Substitutions in a nanobody against a Bacteroidota DUF190 domain-containing protein

Target sequence (possibly one domain of the protein): MLQAQIFIDKDEVFGTQPLYEFIIQFLLKQNVAGATAFRGVIGFGEHHQLKRPDSLFSFDEPPMLITFIDEDEKVTDTLTALRKRVSSGFIVISKVDRFNM

Starting nanobody: QVQLVESVGGLVQPGDSLRLSCAASGPTSDVRAIAWFRQVPGKEREFVSHINRRGNTFYADSVEGRFTISRDSAKRTVYLQMNTLAPEDTAAYYCAAITLREIYDNRYELDYSWGQGTLVTVSS

The starting design sat on a target helix carrying D72, E73, T76, D77 and K84, and on a neighboring strand carrying I93 and K95. CDR1 and CDR2 mainly faced the helix, while CDR3 reached the strand. Numbering is sequential along each chain, with no antibody scheme. Every structure and binding effect here was computed, not measured. Each round was compared with the parent, meaning the best design so far.

Round 1 made N106S in CDR3, where the asparagine hydrogen-bonded to the backbone of target K95. Predicted binding was severely impaired, and no reliable pose emerged. Serine can also form hydrogen bonds, but it may have been too short to make this one.

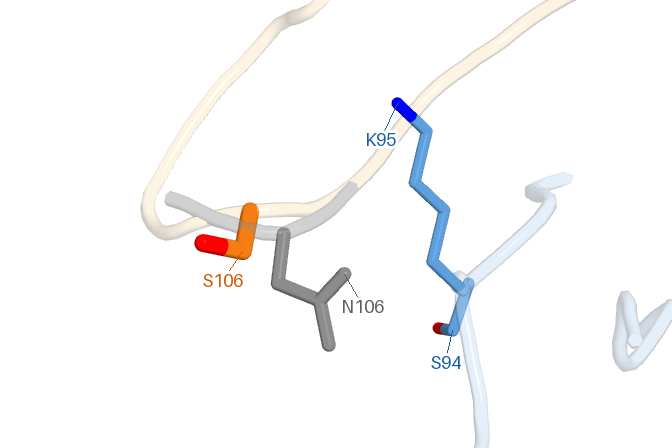
N106S beside target S94 and K95, with the old side chain gray, the new one orange and target residues blue. Here and below, any dashes link polar atoms that lie close in one sampled model; a bond that most other predictions lack is treated as absent in the text.

Round 2 combined R32I, H50L and N52Q. Binder R32 formed a salt bridge with target D72 and lay against T76, close to the like charge of K95. Binder H50 and N52 both hydrogen-bonded to target D77, and N52 also touched E73. The modelled association seemed to deteriorate sharply, leaving the binder without a clear placement. Disturbing several polar contacts to the acidic helix was a plausible cause, though no single substitution could be blamed.

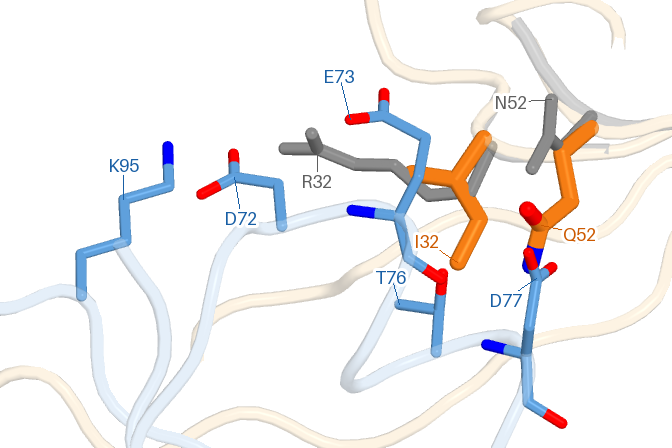
R32I and N52Q overlaid on the parent's pose, near target D72, E73, T76, D77 and K95.

Round 3 tried R32D alone, reversing the charge that paired with target D72. Computed binding deteriorated badly, and the pose became uncertain. Aspartate probably covered less of target T76 while adding negative charge beside D72 and E73.

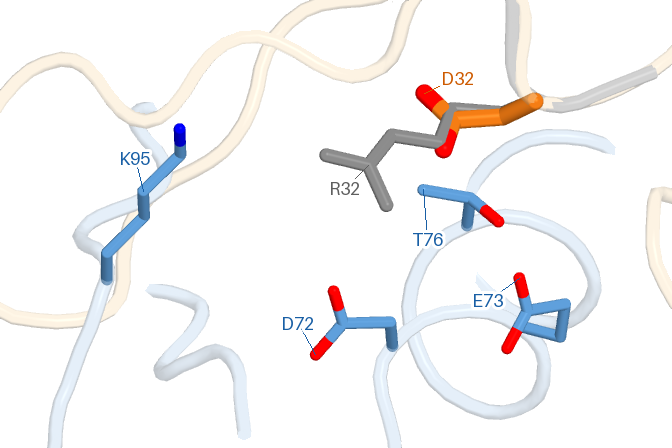
R32D overlaid on the parent's pose, near target D72, E73, T76 and K95.

Round 4 brought together R53Q, Y108D and L110I. Binder R53 only grazed target E73. Binder Y108 made a backbone-to-backbone hydrogen bond with target I93 and rested on I93 and K95, while binder L110 touched target T76 and I93. Predicted affinity held about steady, and the parent was kept. The pose, however, had changed: D108 formed a salt bridge with target K10 and hydrogen-bonded to Y20, I110 lay on target T16, Q17 and P18, and Q53 met target F59. The result therefore did not show that the original site tolerated these substitutions.

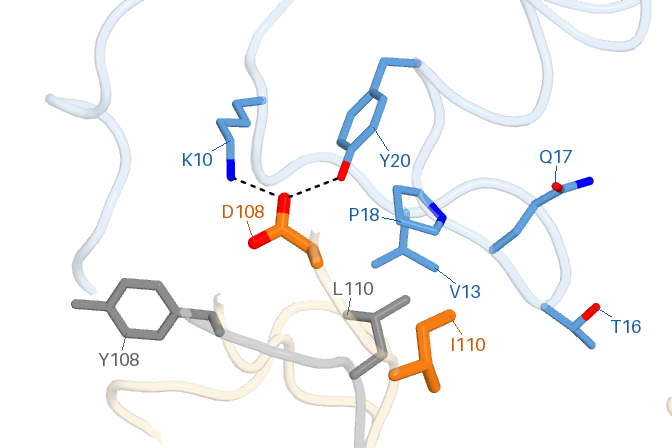
Y108D and L110I near target K10, T16, Q17, P18 and Y20, with the old binder laid onto the new pose.

Round 5 tested R32N, replacing the arginine over target D72 and T76 with a neutral amide. The model indicated greatly impaired binding and gave no dependable pose. Since asparagine fared poorly too, charge repulsion was unlikely to be the whole story for aspartate. Both may simply have been too small.

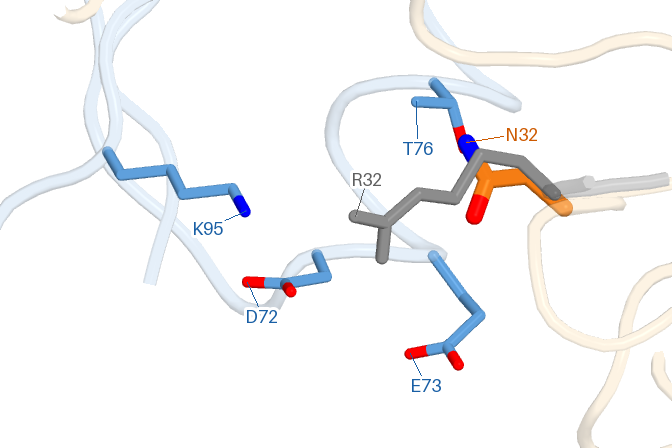
R32N near target D72, E73, T76 and K95.

Round 6 made R53Y, at the CDR2 residue that brushed target E73. The predicted association seemed to weaken, and the placement was unresolved. So marginal a contact did not explain the loss, although positive charge near the acidic helix may have helped from a distance.

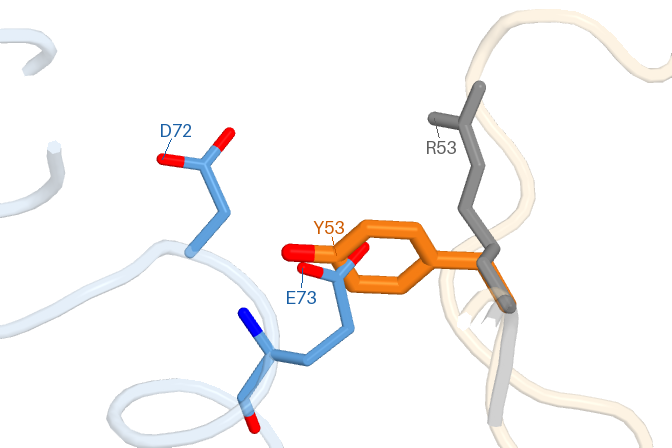
R53Y overlaid on the parent's pose, near target D72 and E73.

Round 7 tried Y108L, changing the tyrosine that lay along target I93 and K95. Modelled binding fell off steeply, with no convincing pose. Leucine could in principle make the same backbone hydrogen bond, so the tyrosine side chain probably mattered in itself, perhaps as a broad surface that steadied the loop against the strand.

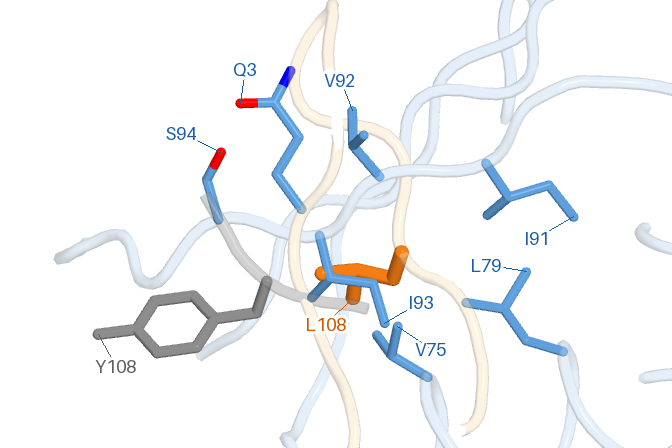
Y108L overlaid on the parent's pose, near target L79, I91, V92, I93 and S94.

Round 8 introduced N52L, where the asparagine touched target E73 and hydrogen-bonded to D77. Expected affinity fell a long way, and the complex was poorly defined. Leucine is similar in size but has no side-chain donor, so it likely crowded the carboxylate without satisfying it.

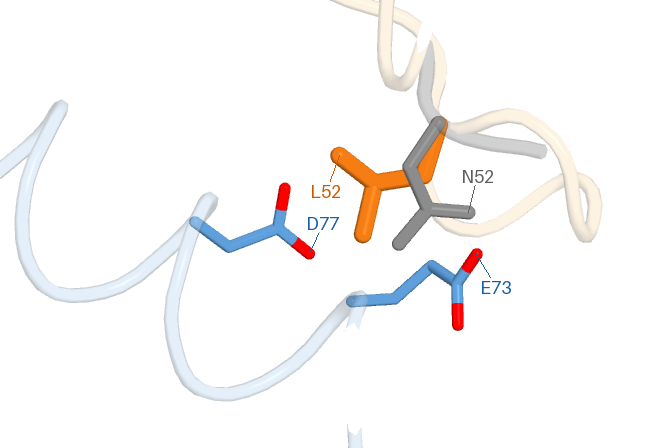
N52L overlaid on the parent's pose, near target E73 and D77.

Round 9 combined R54D, F58Y and Y108W. Binder R54 had a salt bridge to target E71 and touched E73, binder F58 rested on target D77, and binder Y108 lay along the strand. The prediction was impaired binding, without a trustworthy pose. An aspartate facing two glutamates was a reasonable suspect, but its effect could not be separated from the aromatic swaps.

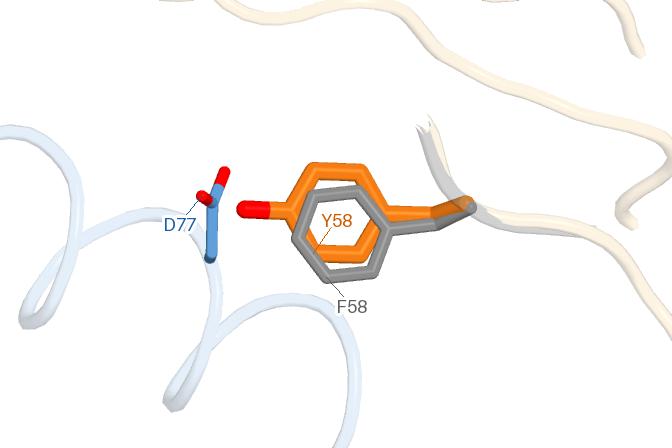
F58Y overlaid on the parent's pose, near target D77.

Round 10 made Y108N, exchanging the ring on target I93 and K95 for a small polar group. The computed association seemed to deteriorate drastically, and no firm placement was found. Asparagine presumably could not replace the tyrosine's packing surface.

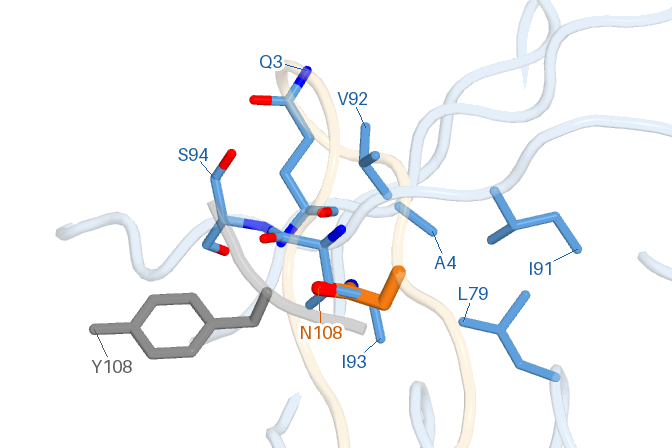
Y108N overlaid on the parent's pose, near target L79, I91, V92, I93 and S94.

Round 11 made I98H, Y108G and L110F in CDR3. Binder I98 just reached target T80, while binder Y108 and L110 shared target I93, with L110 also on T76. Predicted binding deteriorated heavily, and the pose was indeterminate. Losing the tyrosine side chain might have been enough, but the other two substitutions could also have contributed.

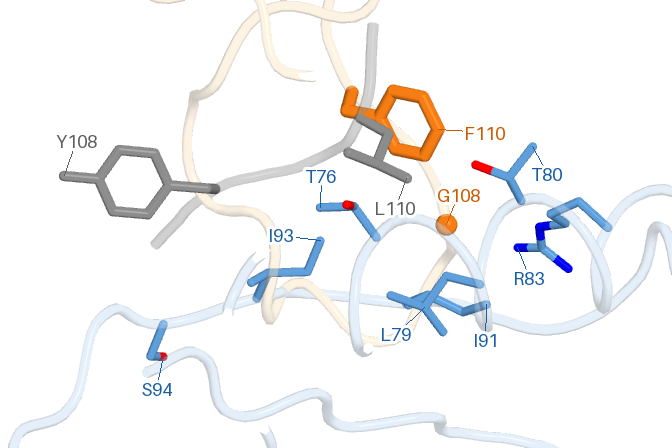
L110F and Y108G overlaid on the parent's pose, near target T76, L79, T80, I91 and I93.

Round 12 tried R32Y, at the arginine that paired with target D72, covered T76 and sat near K95. Predicted affinity rose greatly, and this became the parent. Y32 packed against D72 and T76. Binder R53 now formed salt bridges with target D72 and E73, and binder R107 gained contact with target V92. Tyrosine probably kept the bulk that aspartate and asparagine lacked while removing the repulsion from K95, with R53 taking over the charge pairing.

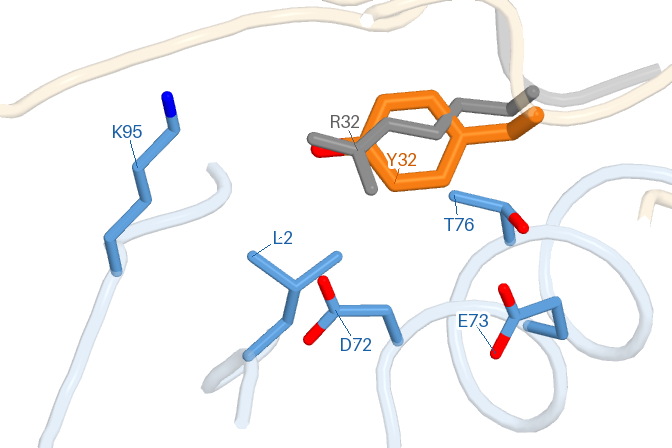
R32Y near target L2, D72, E73, T76 and K95.

Round 13 made R107V. In the new parent, this arginine lay on target V92 and hydrogen-bonded to S94. The model indicated improved binding, so V107 was carried forward alongside Y32. Valine kept the V92 contact and gave up the hydrogen bond. Its branched side chain favors an extended backbone, which may have suited a loop running along a strand.

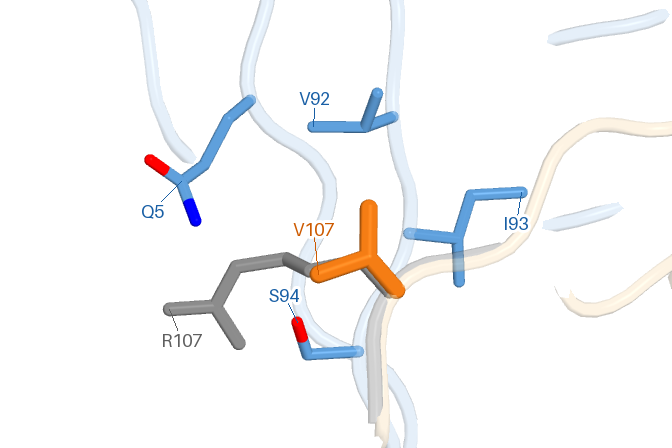
R107V near target Q5, V92, I93 and S94.

Round 14 tested Y108I, next door, at the tyrosine on target I93 and K95. The modelled association seemed to suffer severely, with no credible pose, and the tyrosine stayed. As with leucine, hydrophobicity alone apparently did not substitute for the flat ring.

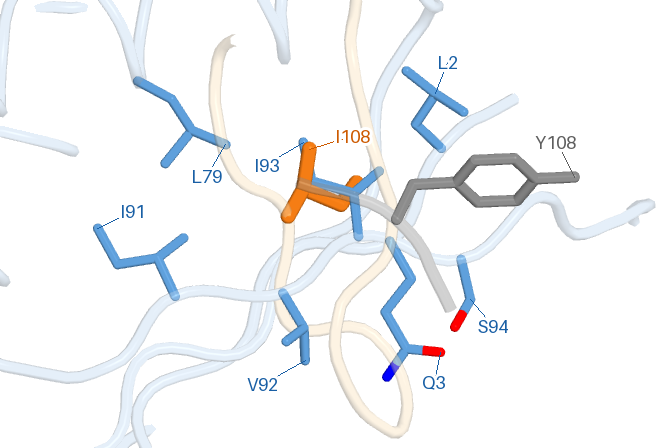
Y108I overlaid on the parent's pose, near target L79, I91, V92, I93 and S94.

Round 15 combined F58L, I98L and L110M. In this parent, binder F58 had no consistent target contact, binder I98 skimmed target T80, and binder L110 touched target T76, L79 and I93. Computed binding improved, and all three were kept. L58 settled on target D77 and T80, L98 lightly touched T76 and T80, and M110 retained the leucine's partners. Binder F47 and H50 also gained packing on target T80, and H50 on D77. A snugger fit along the helix was the likely reason, but the credit belonged to the set.

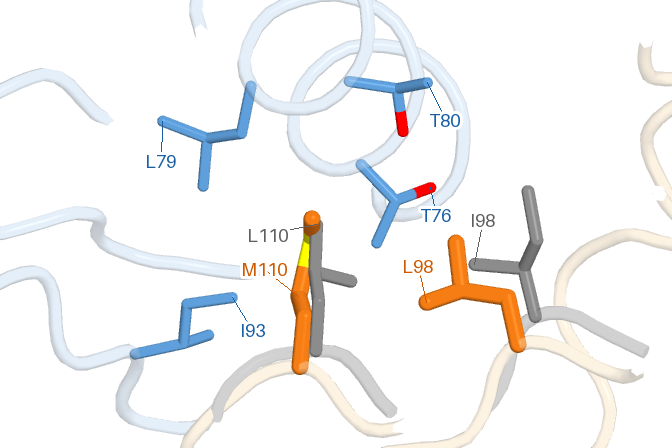
L110M and I98L near target T76, L79, T80 and I93.

Round 16 made N106I, where the asparagine now had a backbone hydrogen bond with target S94 as well as its bond to the K95 backbone. Predicted affinity fell, and the parent stood. Isoleucine lost both bonds and made only faint contact with target I93 and S94. Together with serine, this suggested that the position needed both the reach and the polarity of the amide.

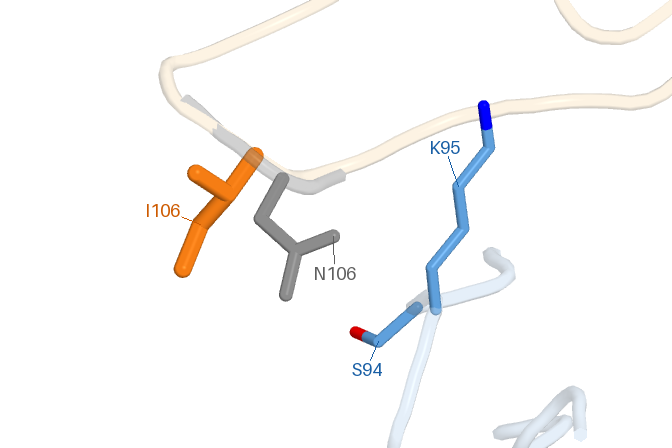
N106I near target S94 and K95.

The best design overall came from round 15 and carried R32Y, F58L, I98L, R107V and L110M. Its predicted binding was far better than the starting design's, and its interface was modelled with confidence.

Final nanobody: QVQLVESVGGLVQPGDSLRLSCAASGPTSDVYAIAWFRQVPGKEREFVSHINRRGNTLYADSVEGRFTISRDSAKRTVYLQMNTLAPEDTAAYYCAALTLREIYDNVYEMDYSWGQGTLVTVSS

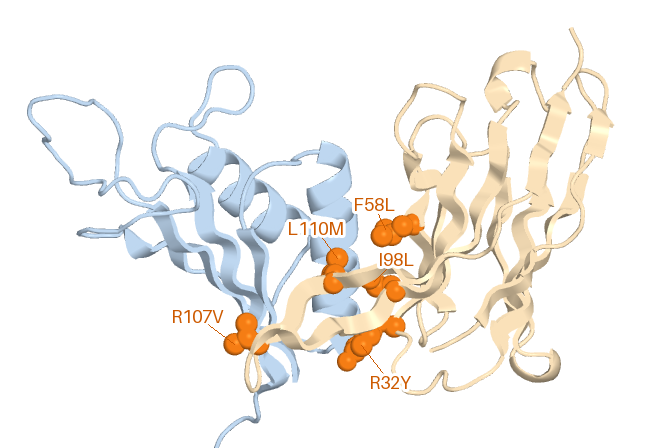
The whole final complex, with the target pale blue, the binder pale orange and side chains that differ from the start as orange spheres.

On the target's strand, the predictions favored tyrosine at binder position 108 against I93 and K95, asparagine at 106 for hydrogen bonding to the backbone, and valine at 107 on V92. Binder M110 spanned helix and strand, and binder L100, never varied, covered target L2 and I93.

On the helix, they favored tyrosine at binder position 32 over target D72 and T76, arginine at 53 for D72 and E73, and hydrogen-bonding side chains at 50 and 52 for D77. Binder L58 and F47 added nonpolar packing around target T80. The evidence for H50, L58, L98 and M110 came only from contacts and combined substitutions.

The predictions argued against small polar residues at binder position 32, leucine at 52, tyrosine at 53, serine or isoleucine at 106, and any of the tested single replacements for Y108. Overall, they favored close packing on the target's helix and strand, with polar partners kept for its acidic side chains and exposed backbone.